# Substitutions in a minibinder against an ESAT-6-like protein

The target, an ESAT-6-like protein from Glycomycetaceae: MGRIAMSYEELDAAYSEILSQSGEMEGTLSDLRSQLDNMDWQGADLEAYNESKAQWDAAFEKINEILQGVGNAVNNAKERYQNTEASNAARFAG

The starting binder, 65 residues in three helices: SILDMKALKKSFVKKFLAAMKDGDSSPEDQANIIQDFADELQEYVDGLDSDEDILATMKSVLKNQ

The two are predicted to dock like this:
């Protein structure tokens, strides 16, 4: 675990993979929520389900908000890395 | 701990589906599993803003591709 420079190609590949993982996550969560919506909840299990459904929905929506922030986090990290590399290159060129 | 979103997802899905099939698992236990995953995912995303974590994360992502 050290600070090692990466090429822009490696950086772009890593960013693309992180965004791909985020998209796969959104799909997985959507499928899971659909499975929950289609489950047959009757009797005592239905009452327990309803008591916790607000907590489940809030937790899933929190995850969705986090995933919406992944793109921004990646763009910010990319800009920081590119700016650091440009500054370092200018120092060595001069 | 795991700084890989794929691993976090896999662990969460496994735990949650097992809890949904467990007759002794409560809906509150299930909601807590979702909340714990949200906390772990938030830590991962926060790490993307850290210079110390970002390069290690990027190299791990490429290595495990």
């Amino acid at each position: 675990m050290g600070r090692i420079a990466m090429s822009y190609e490696e950086l772009d590949a890593a960013y693309s993979e992180i965004l791909s993982q985020s998209g796969e996550m959104e799909g997985t969560l959507s499928d899971l929520r659909s499975q929950l919506d289609n489950m047959d909840w009757q009797g005592a299990d239905l009452e327990a389900y309803n008591e916790s459904k607000a907590q489940w929905d809030a937790a899933f929506e929190k995850i969705n908000e986090i995933l919406q922030g992944v793109g921004n986090a990646v763009n910010n990290a990319k800009e920081r890395y590119q700016n650091t590399e440009a500054s370092n290159a200018a120092r060595f060129a001069g | 701990s795991i700084l890989d979103m794929k691993a976090l997802k896999k662990s969460f899905v496994k735990k949650f589906l097992a809890a949904m099939k467990d007759g002794d698992s409560s809906p509150e236990d299930q909601a807590n599993i979702i909340q714990d995953f949200a906390d772990e995912l938030q830590e991962y995303v926060d790490g993307l803003d850290s210079d110390e974590d970002i390069l290690a994360t990027m190299k791990s992502v490429l290595k495990n591709q």

The site was a long, mostly helical surface. Hydrophobic target residues such as M25, L32, W56, I63 and V70 ran along it, accompanied by charged ones such as E17 and R80.

The structures here were modeled, so every effect on binding is a prediction rather than a measurement. Each trial made one substitution in the parent, the best design so far, and only improvements were carried forward.

## Trial 1: V45→K

V45, in the binder's second helix, rested against target V70. Lysine was predicted to strengthen binding, and this variant became the parent. K45 kept that contact and added target I66 and G69, probably because its long hydrocarbon stem could reach farther along the surface.

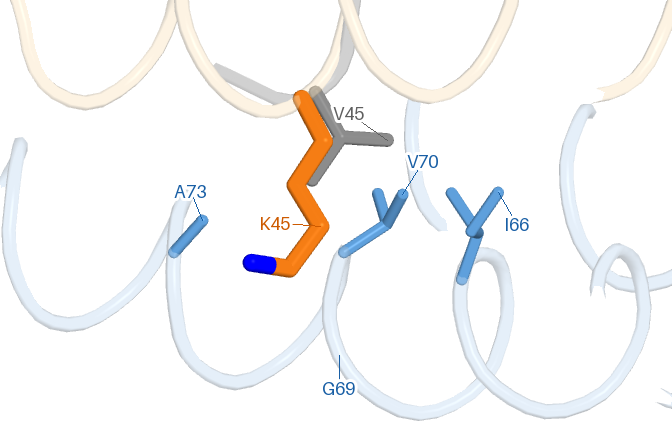
V45→K near target I66, G69, V70 and A73, with the old side chain gray, the new one orange and target residues blue. Dashes in these pictures mark polar contacts in a single prediction; only those that persist from model to model count as bonds in the text.

## Trial 2: L62→Y

In the binder's third helix, L62 touched target E10, A13 and A14. Tyrosine was predicted to be tolerated, without improving on the parent. The ring gained target M6 but lost A14, apparently an even trade.

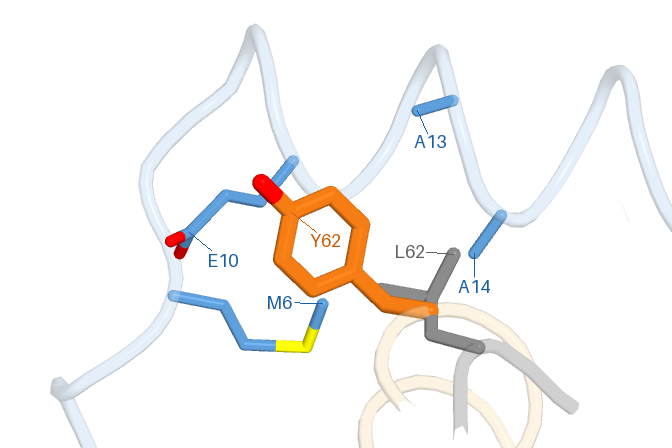
L62→Y beside target M6, E10, A13 and A14.

## Trial 3: E28→F

E28, in the binder's second helix, only grazed target S52. Phenylalanine left predicted binding about the same. It merely brushed target Q55, suggesting that a large hydrophobic group had little to lean on here.

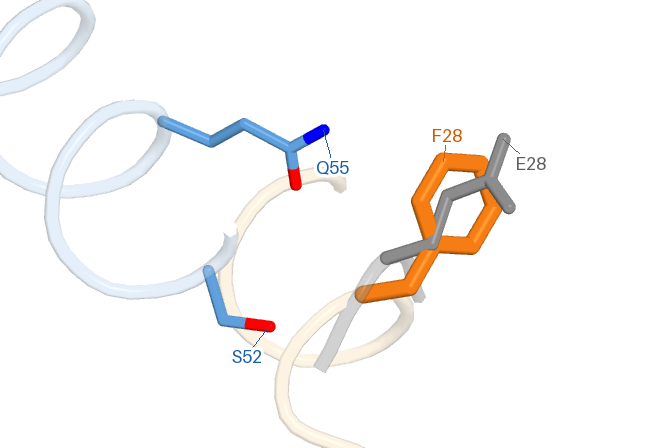
E28→F with target S52 and Q55.

## Trial 4: Q65→K

The binder's last residue, Q65, lay against target E17. By the model, the lysine variant was about as likely to bind as the parent. K65 touched the same glutamate without forming a salt bridge, perhaps because a chain end is too mobile to hold one.

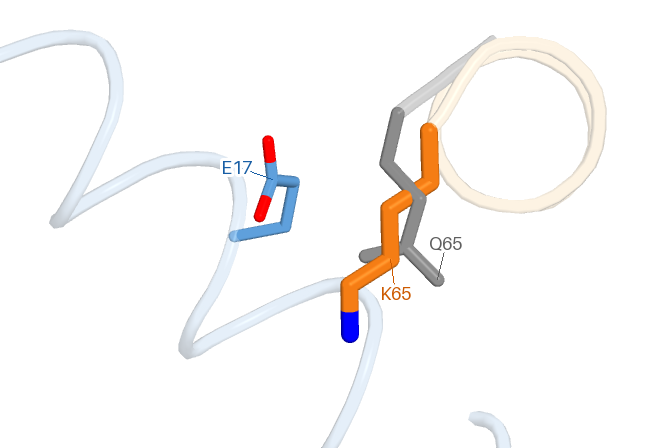
Q65→K next to target E17.

## Trial 5: I34→F

Midway along the binder's second helix, I34 contacted target W56, A59 and F60. The substitution was predicted to be neutral. Phenylalanine added target I63, but a hydrogen bond and a salt bridge disappeared elsewhere in the interface, possibly offsetting the gain.

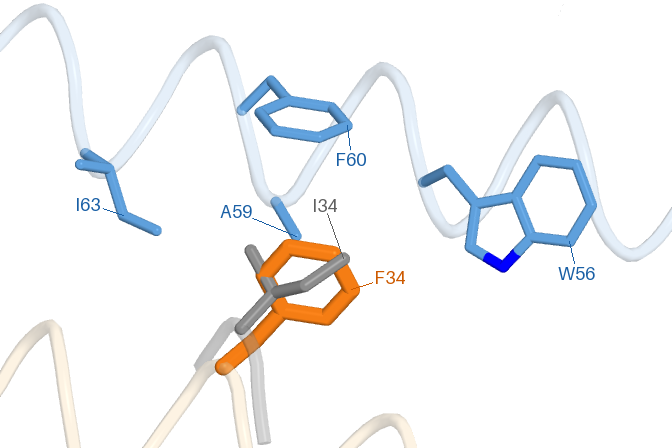
I34→F among target W56, A59, F60 and I63.

## Trial 6: K45→I

The parent's K45 spanned target I66, G69 and V70. With isoleucine there, the design was expected to be a weaker binder, so lysine stayed. I45 touched only V70, as valine had. Both branched residues seemed too short, implying that reach mattered more than hydrophobicity.

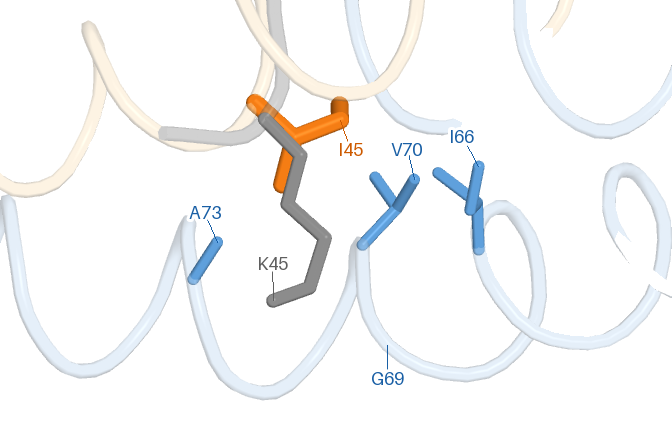
K45→I facing target I66, G69, V70 and A73.

## Trial 7: P27→Y

P27, at the start of the binder's second helix, touched target A48, S52 and W56, with a backbone hydrogen bond to W56. Predicted binding hardly moved with tyrosine. Y27 kept the bond and met target W41, A48, Y49 and S52, so its new packing may simply have replaced what it lost against W56.

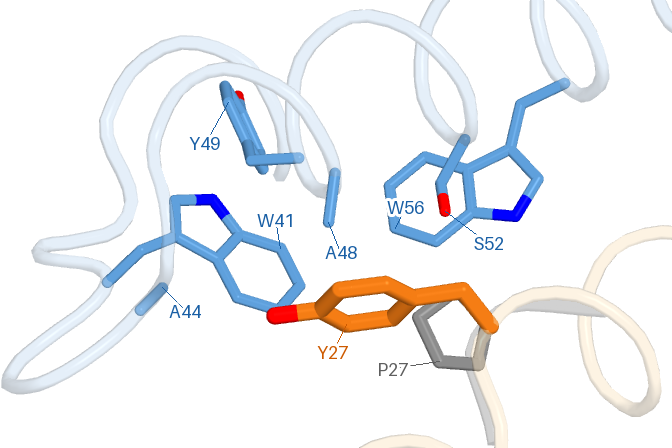
P27→Y with target W41, A44, A48, Y49, S52 and W56.

## Trial 8: Q30→F

One turn along that helix, binder Q30 contacted only target W56. Phenylalanine was predicted to be advantageous and was carried forward. Its ring settled among target L36, M39, W41 and W56. This nonpolar cluster probably suited an aromatic ring better than a polar amide, enough to outweigh the loss of binder P27's hydrogen bond.

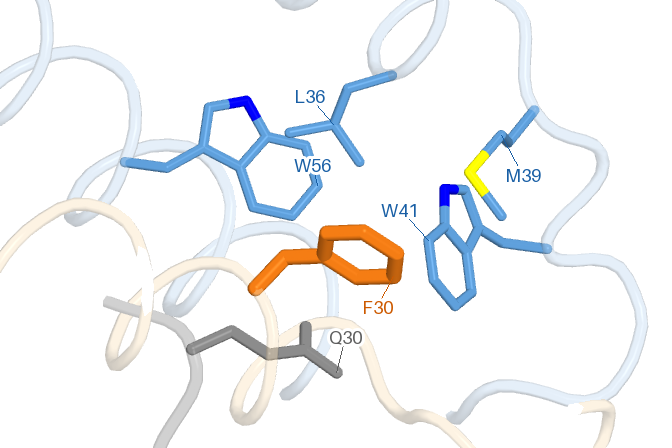
Q30→F among target L36, M39, W41 and W56.

## Trial 9: F37→L

F37, also in the binder's second helix, sat against target M25, L29 and I63. Leucine was predicted to be tolerated but offered no gain. It retained all three partners, suggesting that this hydrophobic patch did not require a ring.

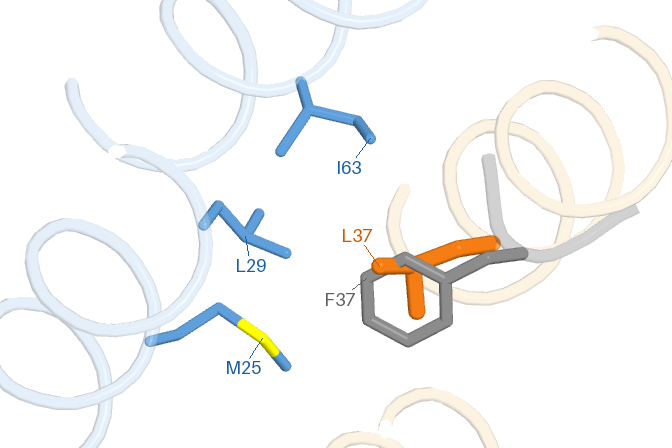
F37→L against target M25, L29 and I63.

## Trial 10: D51→W

Early in the binder's third helix, D51 made only glancing contact with target R80, although the two had formed a salt bridge in the starting design. Tryptophan was predicted to be severely damaging. The variant could not be placed reliably on the target, leaving its contacts unknown. Lost charge attraction and added bulk are both plausible causes.

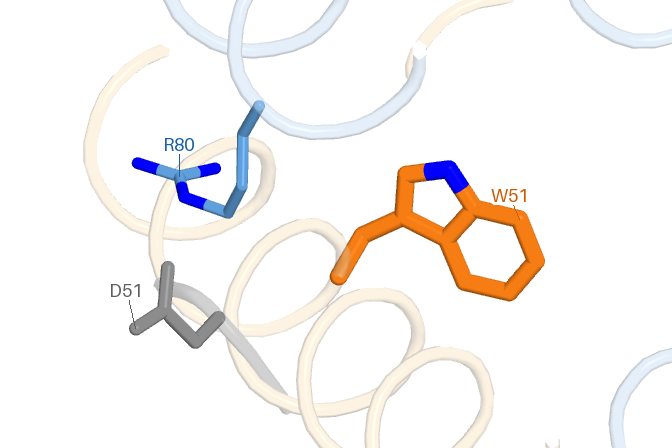
D51→W near target R80, with the variant laid onto the parent's pose.

## Trial 11: D49→N

D49, in the loop before the binder's third helix, skimmed target A73. The asparagine variant was expected to bind about as well as the parent. N49 only lightly touched target A73 and R80, so this position's charge seemed to contribute little.

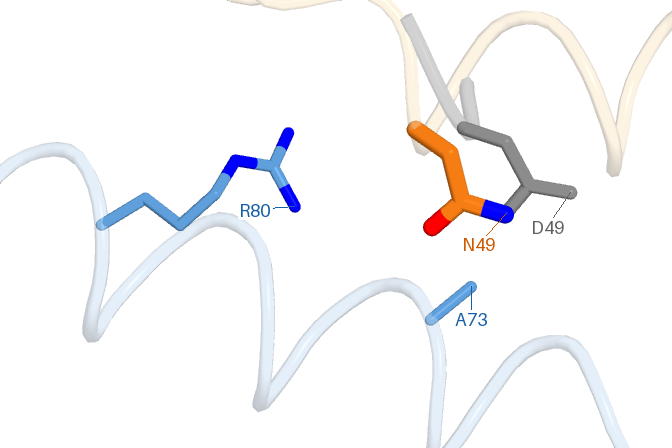
D49→N beside target A73 and R80.

## Trial 12: K9→P

In the binder's first helix, K9 lay across target M25 and T28 and hydrogen-bonded to the latter. Proline was predicted to weaken binding. Only the M25 contact survived. Proline also lacks the backbone NH that a helix relies on, so it may have unsettled the fold.

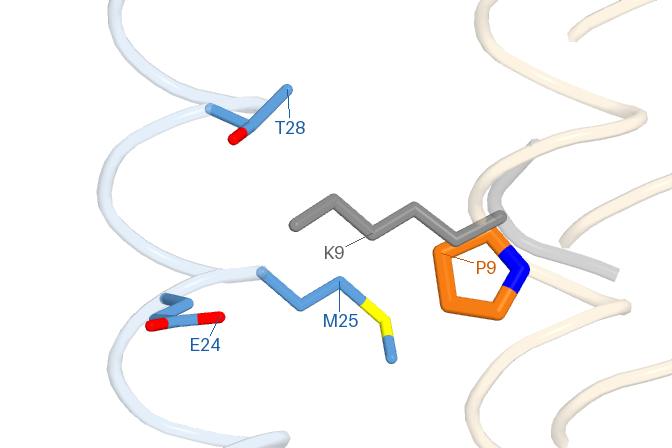
K9→P with target E24, M25 and T28.

## Trial 13: I34→L

Binder I34 still faced target W56, A59 and F60. Switching to leucine made little difference to predicted binding. Like phenylalanine, it kept those partners and added target I63, suggesting that isoleucine already covered the patch adequately.

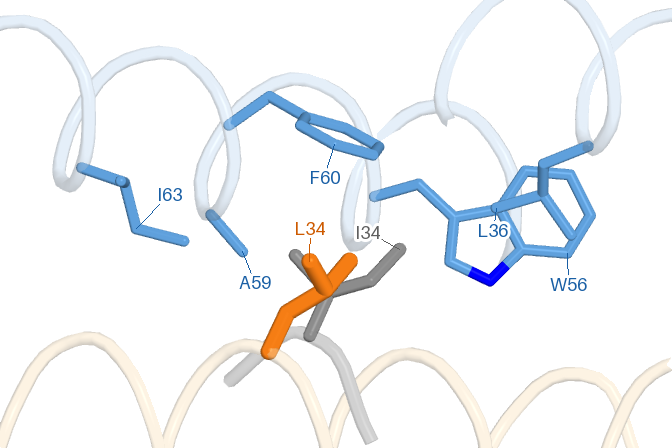
I34→L among target L36, W56, A59, F60 and I63.

## Trial 14: D53→A

D53, in the binder's third helix, had no consistent contact with the target. The alanine variant was more likely to bind, by the model, and became the parent. A53 had no consistent partner either, so direct contacts do not explain the result. Alanine favors helices and may have steadied this one, where binder M58 gained a contact with target K78.

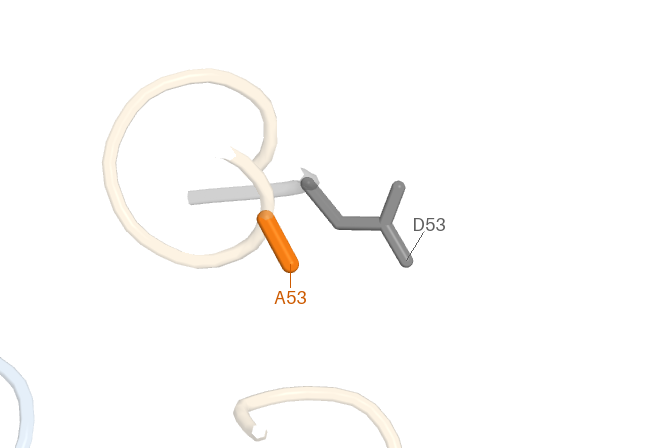
D53→A, with no target residue close enough to draw.

## Trial 15: A31→V

A31, in the binder's second helix, nestled against target S52 and W56. Valine was predicted to be neutral. It added target Q55, while binder E28 lost a backbone hydrogen bond to target S52, and the two changes may have canceled.

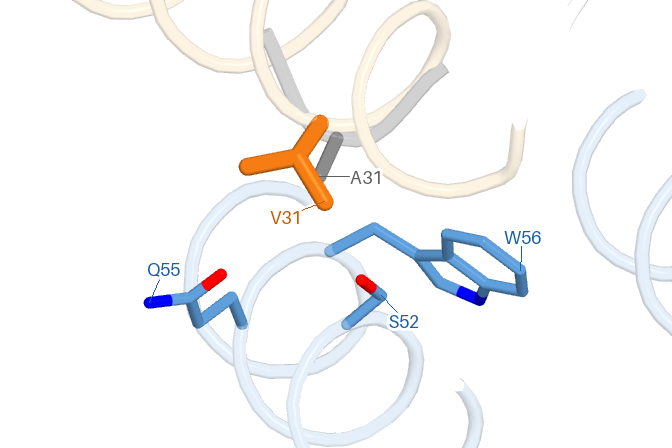
A31→V beside target S52, Q55 and W56.

## Trial 16: A56→M

In the binder's third helix, A56 lacked a regular target partner. Methionine was expected to make the binder neither stronger nor weaker. It reached target I4, but that loop residue near the chain's start may have been too flexible to offer much grip.

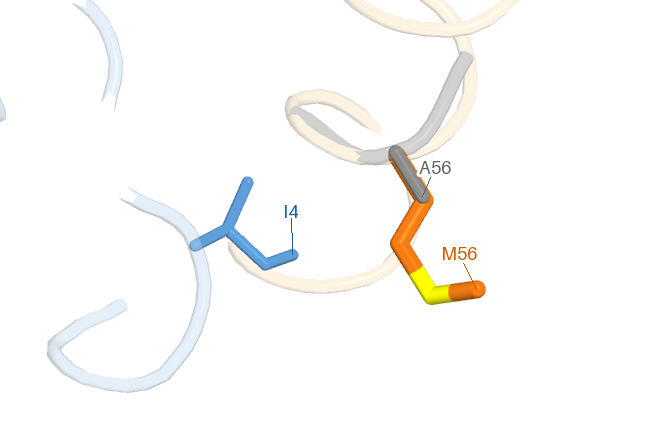
A56→M near target I4.

## Trial 17: L62→K

Binder L62 still covered target E10, A13 and A14. Lysine was predicted to be damaging and was not kept. Despite the nearby glutamate, it made no lasting target contact. Since tyrosine had been tolerated, the position probably needed a broad nonpolar surface more than a complementary charge.

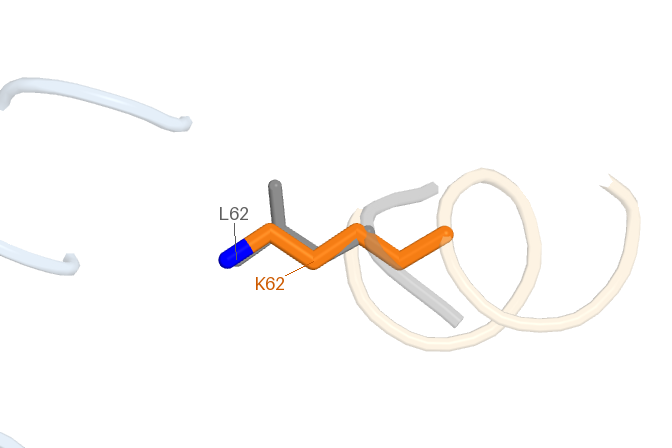
L62→K, with the parent laid onto the variant's pose and no target residue close enough to draw.

## The best design

The best design came from trial 14: SILDMKALKKSFVKKFLAAMKDGDSSPEDFANIIQDFADELQEYKDGLDSDEAILATMKSVLKNQ

It combined V45→K, Q30→F and D53→A. Its interface was modeled with confidence, and it was expected to be a much stronger binder than the starting design.

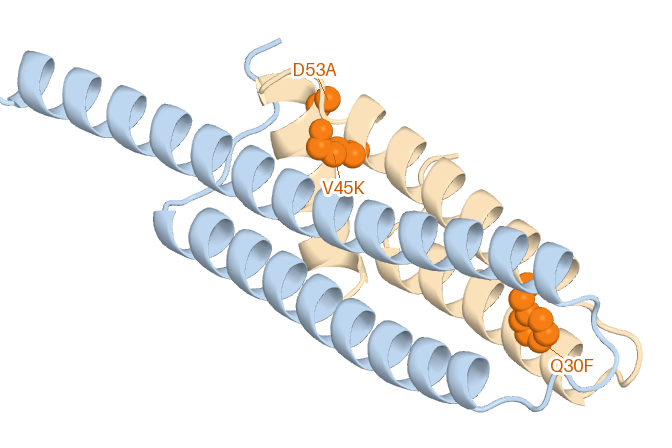
The final complex, with the target pale blue, the binder pale orange and side chains that differ from the start as orange spheres.

## What this target wants from a binder

The predictions favored a long hydrophobic face, including binder F12, F16, F30, I34, F37, L41, I54 and M58, though several of these were never varied. Binder position 30 did better with an aromatic ring against the cluster around target W41 and W56, while 34 and 37 accepted either aliphatic or aromatic side chains. Position 45 favored lysine's reach, 62 suited leucine or tyrosine, and 53, away from the interface, preferred alanine to aspartate.

The models also favored keeping binder K9 beside target T28 and binder D51 beside target R80, with which it formed a salt bridge in the final design. They argued against proline at binder position 9, short branched residues at 45, lysine at 62 and especially tryptophan at 51. Extra bulk at 27, 28, 31 or 56 brought no predicted benefit, even where it added contacts.